Substitutions in a minibinder against a Paenibacillaceae RNA polymerase sigma factor

Target, an RNA polymerase sigma factor from Paenibacillaceae: MEEIIKRCKQGDMEGFGLLFKNYSRTIHQTSYLITRNNSLADDITQETIVHLFSNIQQYKDQYPFENWLFRVTVNVTKNALRKQNGVLGWKRTASLLFEKEIDNNTPEEILQQKEIKTEMLDQITLLLPYKIRIVIVLKYFNGLSQEEIANVLNVPVGTVKWRIHQALLKLRSKMNQERCFRKAAVTHE

Starting minibinder: MTEKELKKLKKAYKKFKKILLEDAENGEISKETLKVWLAYLAWAGAMGSEKLVEDLKEMYEEVKNSQ

Predicted starting complex, target first:
Amino acid sequence: MEEIIKRCKQGDMEGFGLLFKNYSRTIHQTSYLITRNNSLADDITQETIVHLFSNIQQYKDQYPFENWLFRVTVNVTKNALRKQNGVLGWKRTASLLFEKEIDNNTPEEILQQKEIKTEMLDQITLLLPYKIRIVIVLKYFNGLSQEEIANVLNVPVGTVKWRIHQALLKLRSKMNQERCFRKAAVTHE
Amino acid sequence: MTEKELKKLKKAYKKFKKILLEDAENGEISKETLKVWLAYLAWAGAMGSEKLVEDLKEMYEEVKNSQ
């Protein structure tokens, strides 16, 4: 990996091609889990690769390349989500009706979860504001520590901890609203 | 994801799913509650995260025991 990055910094396109081959799937899966939108994740992947190529000289060898890659991915994803929330979001929804899935080797497909519809997973995504979703995806999908996430997002570690806590509270609150366990008999009056 | 990591994820996923289905069959949780937790479990599966499966299972057991 380190040698491939050196070749990319020297302008060697074969090194960049190998880097793309190694990471394009990770970028796509990360952005898809944040957005739950295949067409947007395709766009984010393409734009992220352009940013990585254009800015490879800014990567400092002292830090893991993957953390810099995730920083670029998250920034592109945030910009795409801001743009999606505008008026143009309606027109993109119409075009998505005809998109075909590019890669079906997700953990979801490997587990063959036919009982759970995509719509239910989208509803879970909507429970979490996108800044919180990003932290959860970086933590659980990308496997980053809280300190690594703080570095990737350029926020204090306390902010990362708070966002994780808020995510868990929102999921827990959904459960408490439903009154989902046997009632204890109440003897006080 | 490695074959080893996938095997661990499948084991944790099936274990929690079994708990949820048994609790619903025994009347300890409603059908609507089962749907919510199966969706949370599916979300953890989409993440490919054994850790998220275990964290959700811990949360489920904490809420269950608080009743």

All structures and effects on binding described here were computed, and none was measured.

1. With Ala39Tyr, binding to the target was predicted to be poorer. Ala39, on the binder's second helix, had rested against target Met120, and the tyrosine design could not be placed on the target with confidence. The ring probably needed more room than the methyl group had occupied. The starting design remained the parent sequence.

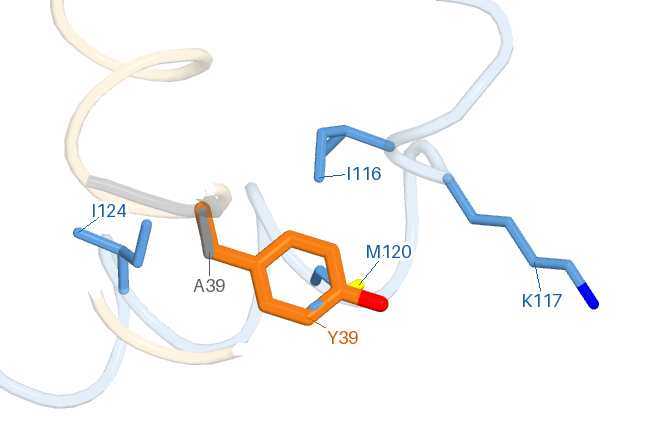
Ala39Tyr laid onto the earlier pose near target Ile116, Lys117, Met120 and Ile124, with the old side chain gray, the new one orange and target residues blue. Each close-up shows one of several predicted models, with close polar atoms joined by dashes; the description keeps to bonds found in a majority of the models.

2. Met59Gln gave a predicted gain in affinity. On the third helix, methionine had packed against target Leu168, Leu171 and Arg172. In a shifted pose, glutamine gave up Leu171, kept the other two and hydrogen-bonded to Arg172. An amide of similar length seemed to suit this border between leucines and a charged group, since it could both pack and accept a hydrogen bond. This design became the parent sequence.

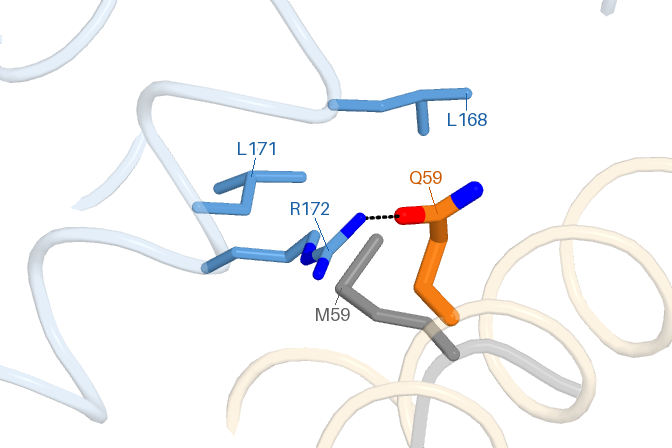
Met59Gln with target Leu168, Leu171 and Arg172.

3. The binder with Trp43Leu was a weaker predicted binder than the parent sequence. From the second helix, the indole had spread across target Leu121, Ile124, Leu128, Ile136 and Leu171, whereas the leucine design had no reliable pose. Leucine is hydrophobic too, but was presumably too small to cover so broad a patch. Trp43 stayed.

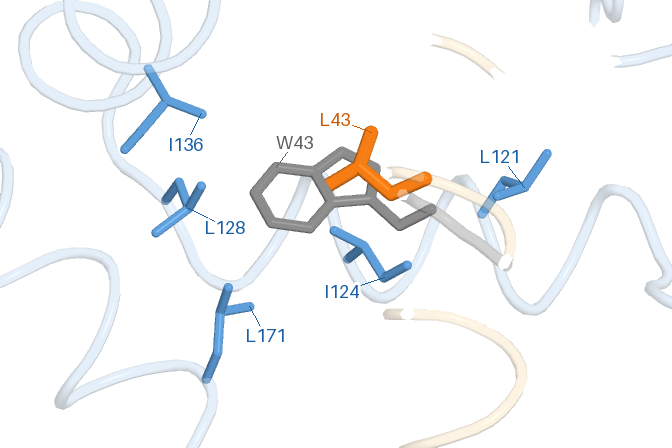
Trp43Leu with target Leu121, Ile124, Leu128, Ile136 and Leu171.

4. For the design combining Ser30Gly, Lys51Pro and Lys64Tyr, the computed strength of binding shrank sharply, and no dependable pose emerged. Neither Ser30, in a loop, nor Lys64, on the third helix, had held a steady target contact, while Lys51 had lain against target Tyr140. Proline could have disturbed the start of the third helix and glycine could have loosened the loop, but their effects were not separated. None of the three was kept.

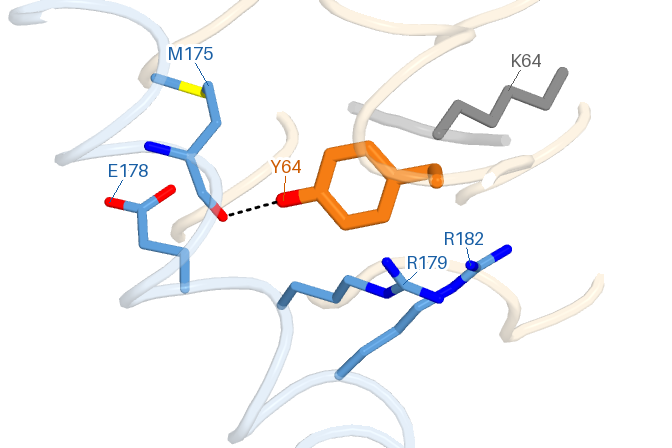
Lys64Tyr with target Met175, Glu178, Arg179 and Arg182.

5. With Ala39Gly, Ser49Met and Leu56Val, the binder was expected to bind far less avidly, and its placement became uncertain. Ala39 had touched target Met120, and Leu56, on the third helix, had only grazed target Leu171. Ser49, in the loop before that helix, had packed against target Tyr140 and hydrogen-bonded to its backbone. Methionine lacks the serine hydroxyl, and glycine and valine both favor helices less than the residues they replaced, so any of them could have contributed. The parent sequence was unchanged.

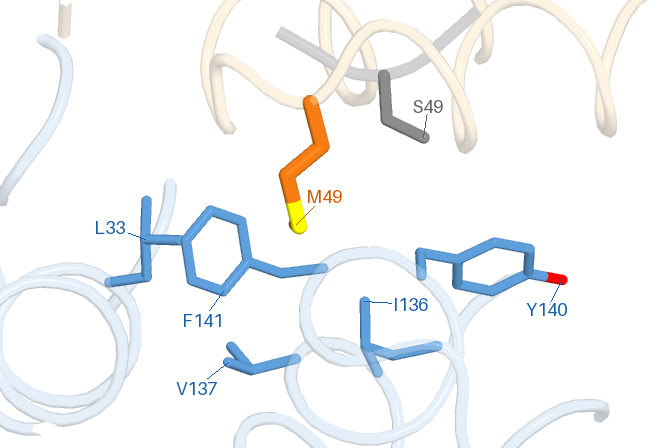
Ser49Met with target Leu33, Ile136, Val137, Tyr140 and Phe141.

6. For Ala39Trp, the prediction was a loss of affinity. Tryptophan kept the contact with target Met120 and reached Phe98 and Ile102, while binder Thr33 gained hydrogen bonding to target Glu178. The added contacts did not explain the loss, but the pose had shifted. Taken with the tyrosine result, this suggested that a large ring here did not fit the preferred arrangement. Alanine was retained.

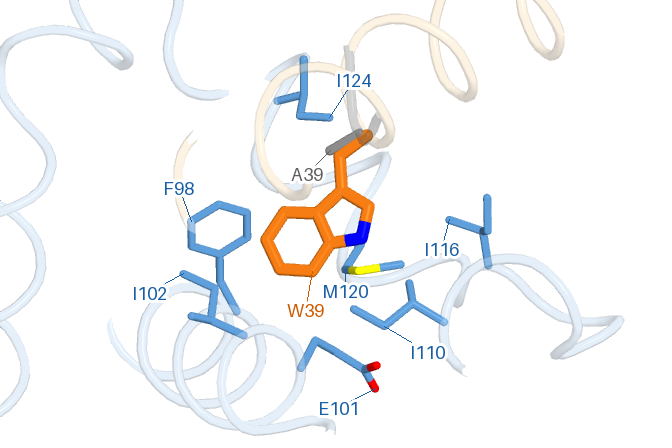
Ala39Trp, with the old binder laid onto the new pose, among target Phe98, Ile102, Met120 and nearby residues.

7. When Glu32Met, Ala39Gly and Tyr40Phe were made together on the second helix, predicted binding was much poorer, with no trustworthy pose. Glu32 had sat near the like charge of target Glu178, and Ala39 against Met120. Tyr40 had packed on target Ile124 and Leu171 and hydrogen-bonded to the Leu171 backbone. Any relief of repulsion may have been outweighed by losing the tyrosine hydroxyl or by putting glycine in the helix, though neither was tested alone. All three were discarded.

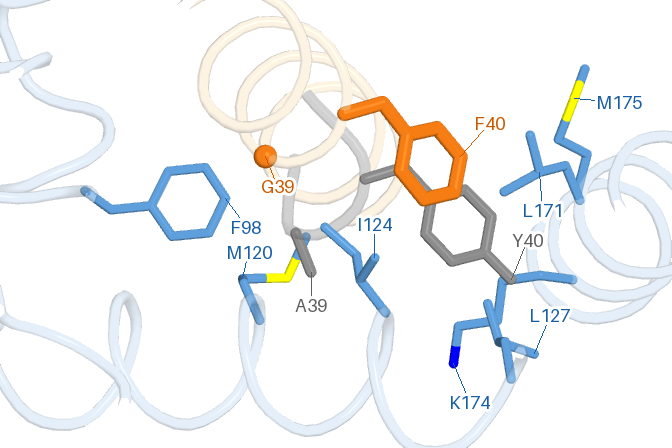
Tyr40Phe and Ala39Gly with target Met120, Ile124, Leu171 and their neighbors.

8. Gln67His left the computed affinity about the same. The binder's last residue had only brushed target Cys180, and histidine found no lasting partner in a shifted pose. There was apparently little to lose at this end of the chain, and the parent sequence kept glutamine.

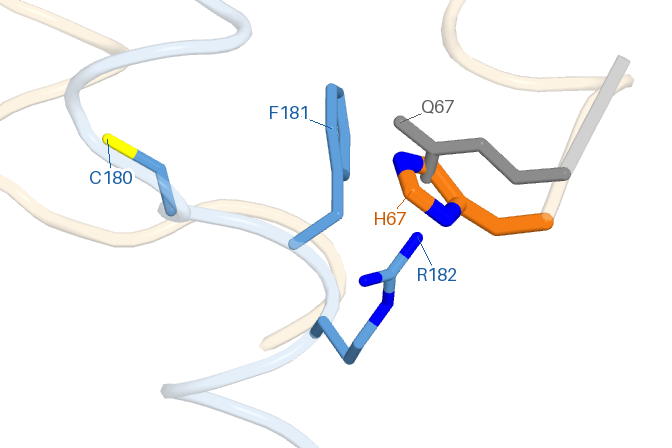
Gln67His with target Cys180, Phe181 and Arg182.

9. The binder with Ala46Glu was predicted to be far stronger than the parent sequence. Ala46, late in the second helix, had made only glancing contact with target Leu121. Glutamate packed against target Leu33 and formed a salt bridge with target Arg36. The pose shifted and binder Ser49 lost its hydrogen bond to the target Tyr140 backbone, evidently an affordable cost. The longer side chain seemed to use both its parts, with methylenes against the leucine and carboxylate against the arginine. This became the parent sequence.

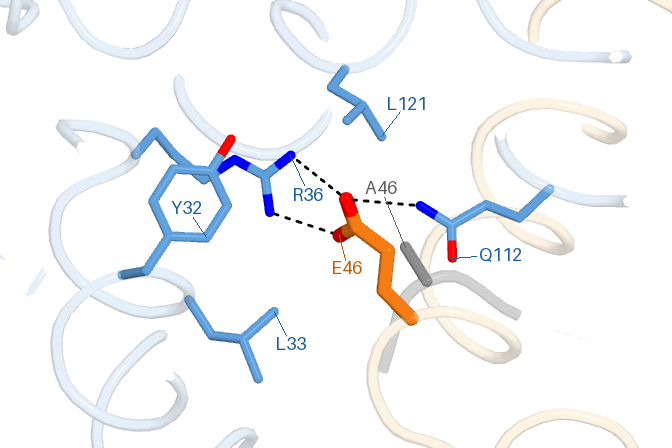
Ala46Glu with target Tyr32, Leu33, Arg36, Gln112 and Leu121.

10. With Val36Lys, Val63Ile and Ser66Glu, the modelled strength of binding fell. On the second helix, Lys36 exchanged valine's contact with target Lys174 for packing on Phe98 and Met175 and a salt bridge to Glu178. On the third, the previously unengaged position 66 paired with target Arg172, while Ile63 kept Arg172 but lost valine's contacts with Met175 and Asn176. Binder Tyr40 gained target Met175, Trp43 hydrogen-bonded to target Thr125, and Met47 lost target Leu33. These mixed changes did not clearly account for the decline, and the set was dropped.

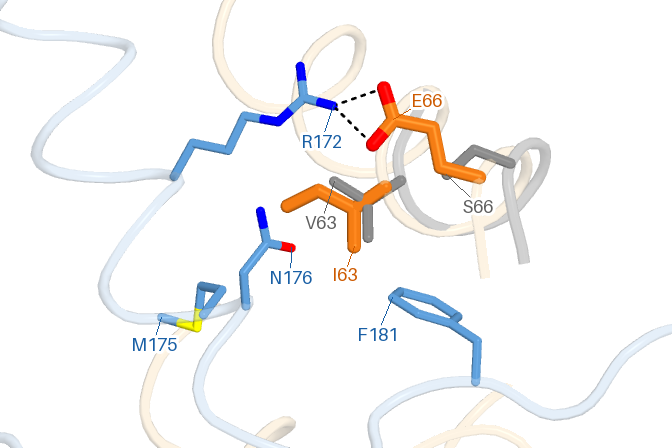
Val63Ile and Ser66Glu, with the old binder laid onto the new pose, near target Arg172, Met175, Asn176 and Phe181.

11. With Val63Ile alone, the binder was expected to bind much as before. The pose shifted, and isoleucine packed on target Arg172 and Met175 but not Asn176. The extra carbon thus appeared tolerated, and could not by itself explain the previous loss. Valine stayed.

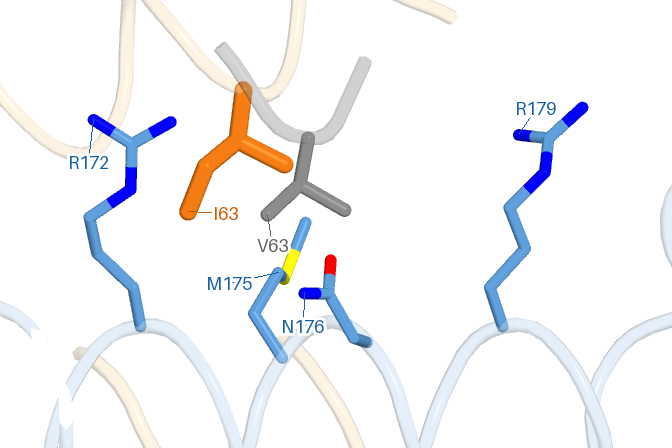
Val63Ile with target Arg172, Met175, Asn176 and Arg179.

12. For Val36Lys, Lys57Leu and Ser66Glu together, the prediction was a gain of affinity. Lys36 again left target Lys174, packed on Met175 and paired with Glu178. Glu66 formed a salt bridge to target Arg172 and a hydrogen bond to Asn176. Position 57, on the third helix, had no steady target contact before or after. Binder Lys17, Ala39 and Tyr40 picked up target Leu111, Ile116 and Met175, respectively, while Met47 lost target Leu33 and Phe141. The charge pairs plausibly helped, but both had also formed in design 10, so their benefit may have depended on keeping Val63 or on an indirect effect of Leu57. All three entered the parent sequence.

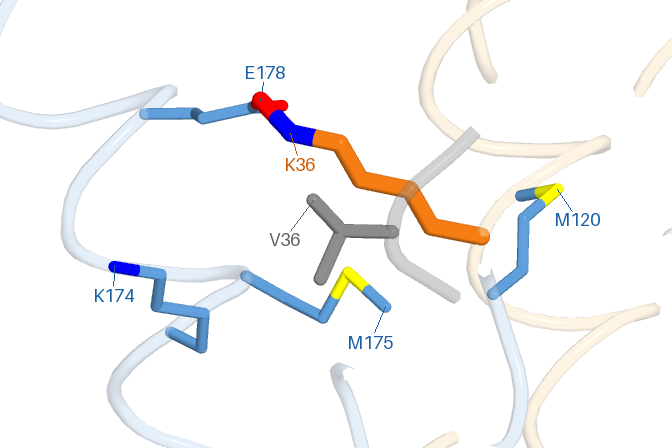
Val36Lys with target Met120, Lys174, Met175 and Glu178.

13. With Lys51Glu, predicted binding was comparable. Glutamate preserved the packing on target Tyr140 and added a salt bridge to target Lys139, and binder Trp43 gained target Leu121. The new ion pair may have been too exposed to repay the cost of shedding water. Either charge served here, and Lys51 was kept.

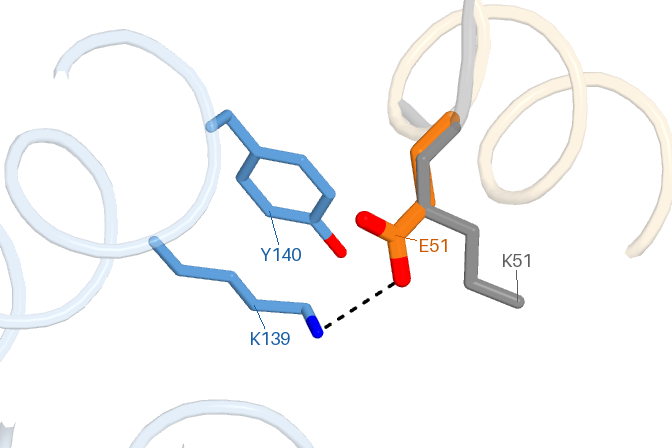
Lys51Glu with target Lys139 and Tyr140.

14. Tyr40His gave a large loss in computed affinity. Histidine still touched target Ile124 and Leu171, but lost Met175 and the hydrogen bond to the Leu171 backbone. As the pose shifted, the salt bridge from binder Lys36 to target Glu178 and the packing of Ala39 on target Ile116 also disappeared, as did a like-charge approach of binder Glu25 to target Glu108. The shorter ring probably could not span the distance the phenol had, a reading consistent with design 7, which also lacked the hydroxyl. Tyr40 stayed.

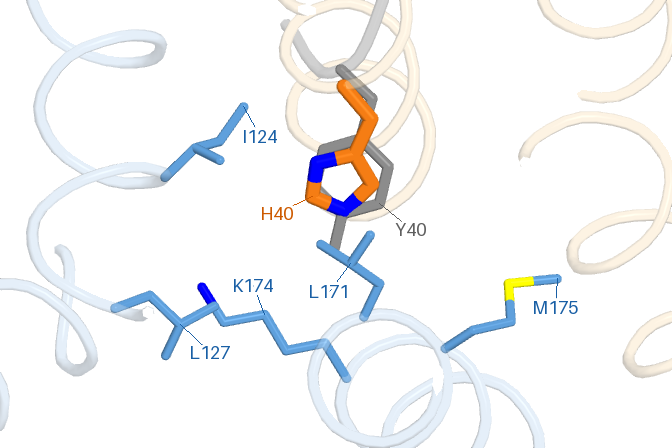
Tyr40His with target Ile124, Leu127, Leu171, Lys174 and Met175.

15. The binder with Glu62Gln was predicted to be on a par with the parent sequence. At this third-helix position, a hydrogen bond replaced the salt bridge to target Arg172. Binder Ala39 lost target Ile116, and Glu25 moved away from target Glu108. A neutral partner may have sufficed because binder Glu66 offered the arginine another carboxylate. The substitution was not adopted.

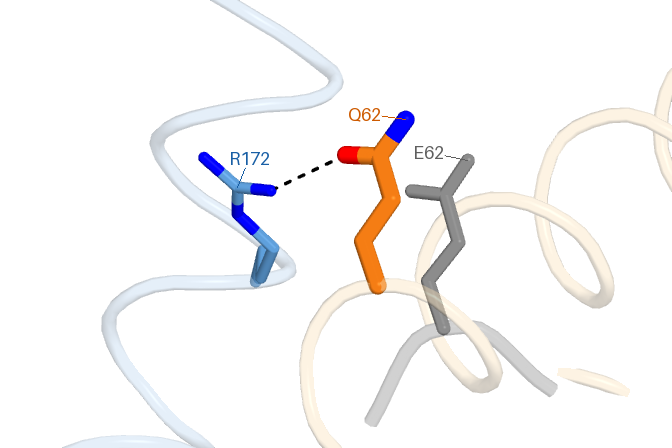
Glu62Gln with target Arg172.

16. On making Glu46Ala, the predicted strength of binding dropped steeply. Alanine retained target Leu121 but lost Leu33 and the salt bridge to target Arg36. The pose shifted, and although binder Trp43 gained Leu121, Lys17 and Leu21 on the first helix both lost target Leu111. This mirrored design 9 and suggested that the glutamate helped seat the whole binder, so it was retained.

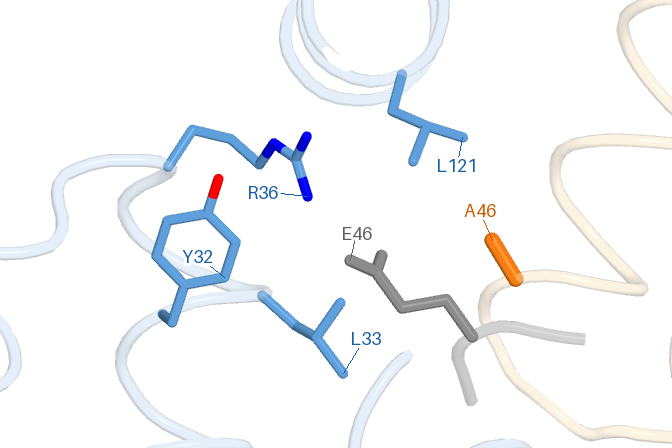
Glu46Ala with target Tyr32, Leu33, Arg36 and Leu121.

The best was design 12, carrying Val36Lys, Ala46Glu, Lys57Leu, Met59Gln and Ser66Glu. It had a confidently modelled interface and was predicted to bind far better than the starting design.

Final sequence: MTEKELKKLKKAYKKFKKILLEDAENGEISKETLKKWLAYLAWAGEMGSEKLVEDLLEQYEEVKNEQ

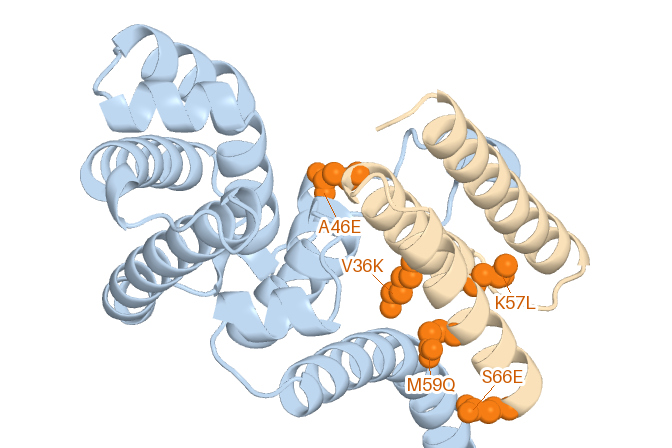
The whole final complex, with the target pale blue, the binder pale orange and side chains that differ from the start as orange spheres.

The predictions favored a binder anchored by its second helix. They called for a broad aromatic at 43, tryptophan, over target Ile124, Leu128, Ile136 and Leu171, and for tyrosine at 40, able both to pack and to reach the Leu171 backbone. Glutamate at 46, against target Leu33 and Arg36, had the clearest support, having been tested in both directions. Position 39 did best as alanine.

Along the third helix, the predictions favored polar partners for target Arg172: glutamine at 59, although its hydrogen bond was absent from the final model, and glutamate or glutamine at 62. Lys36, facing target Glu178, and Glu66, facing Arg172, were favored only in combination with Leu57 and Val63. Binder positions 51, 63 and 67 tolerated the single substitutions tried. The changes to avoid were large rings at 39, smaller side chains at 40, 43 or 46 and, less certainly, glycine or proline within the helices. Extra contacts or salt bridges alone did not ensure better predicted binding.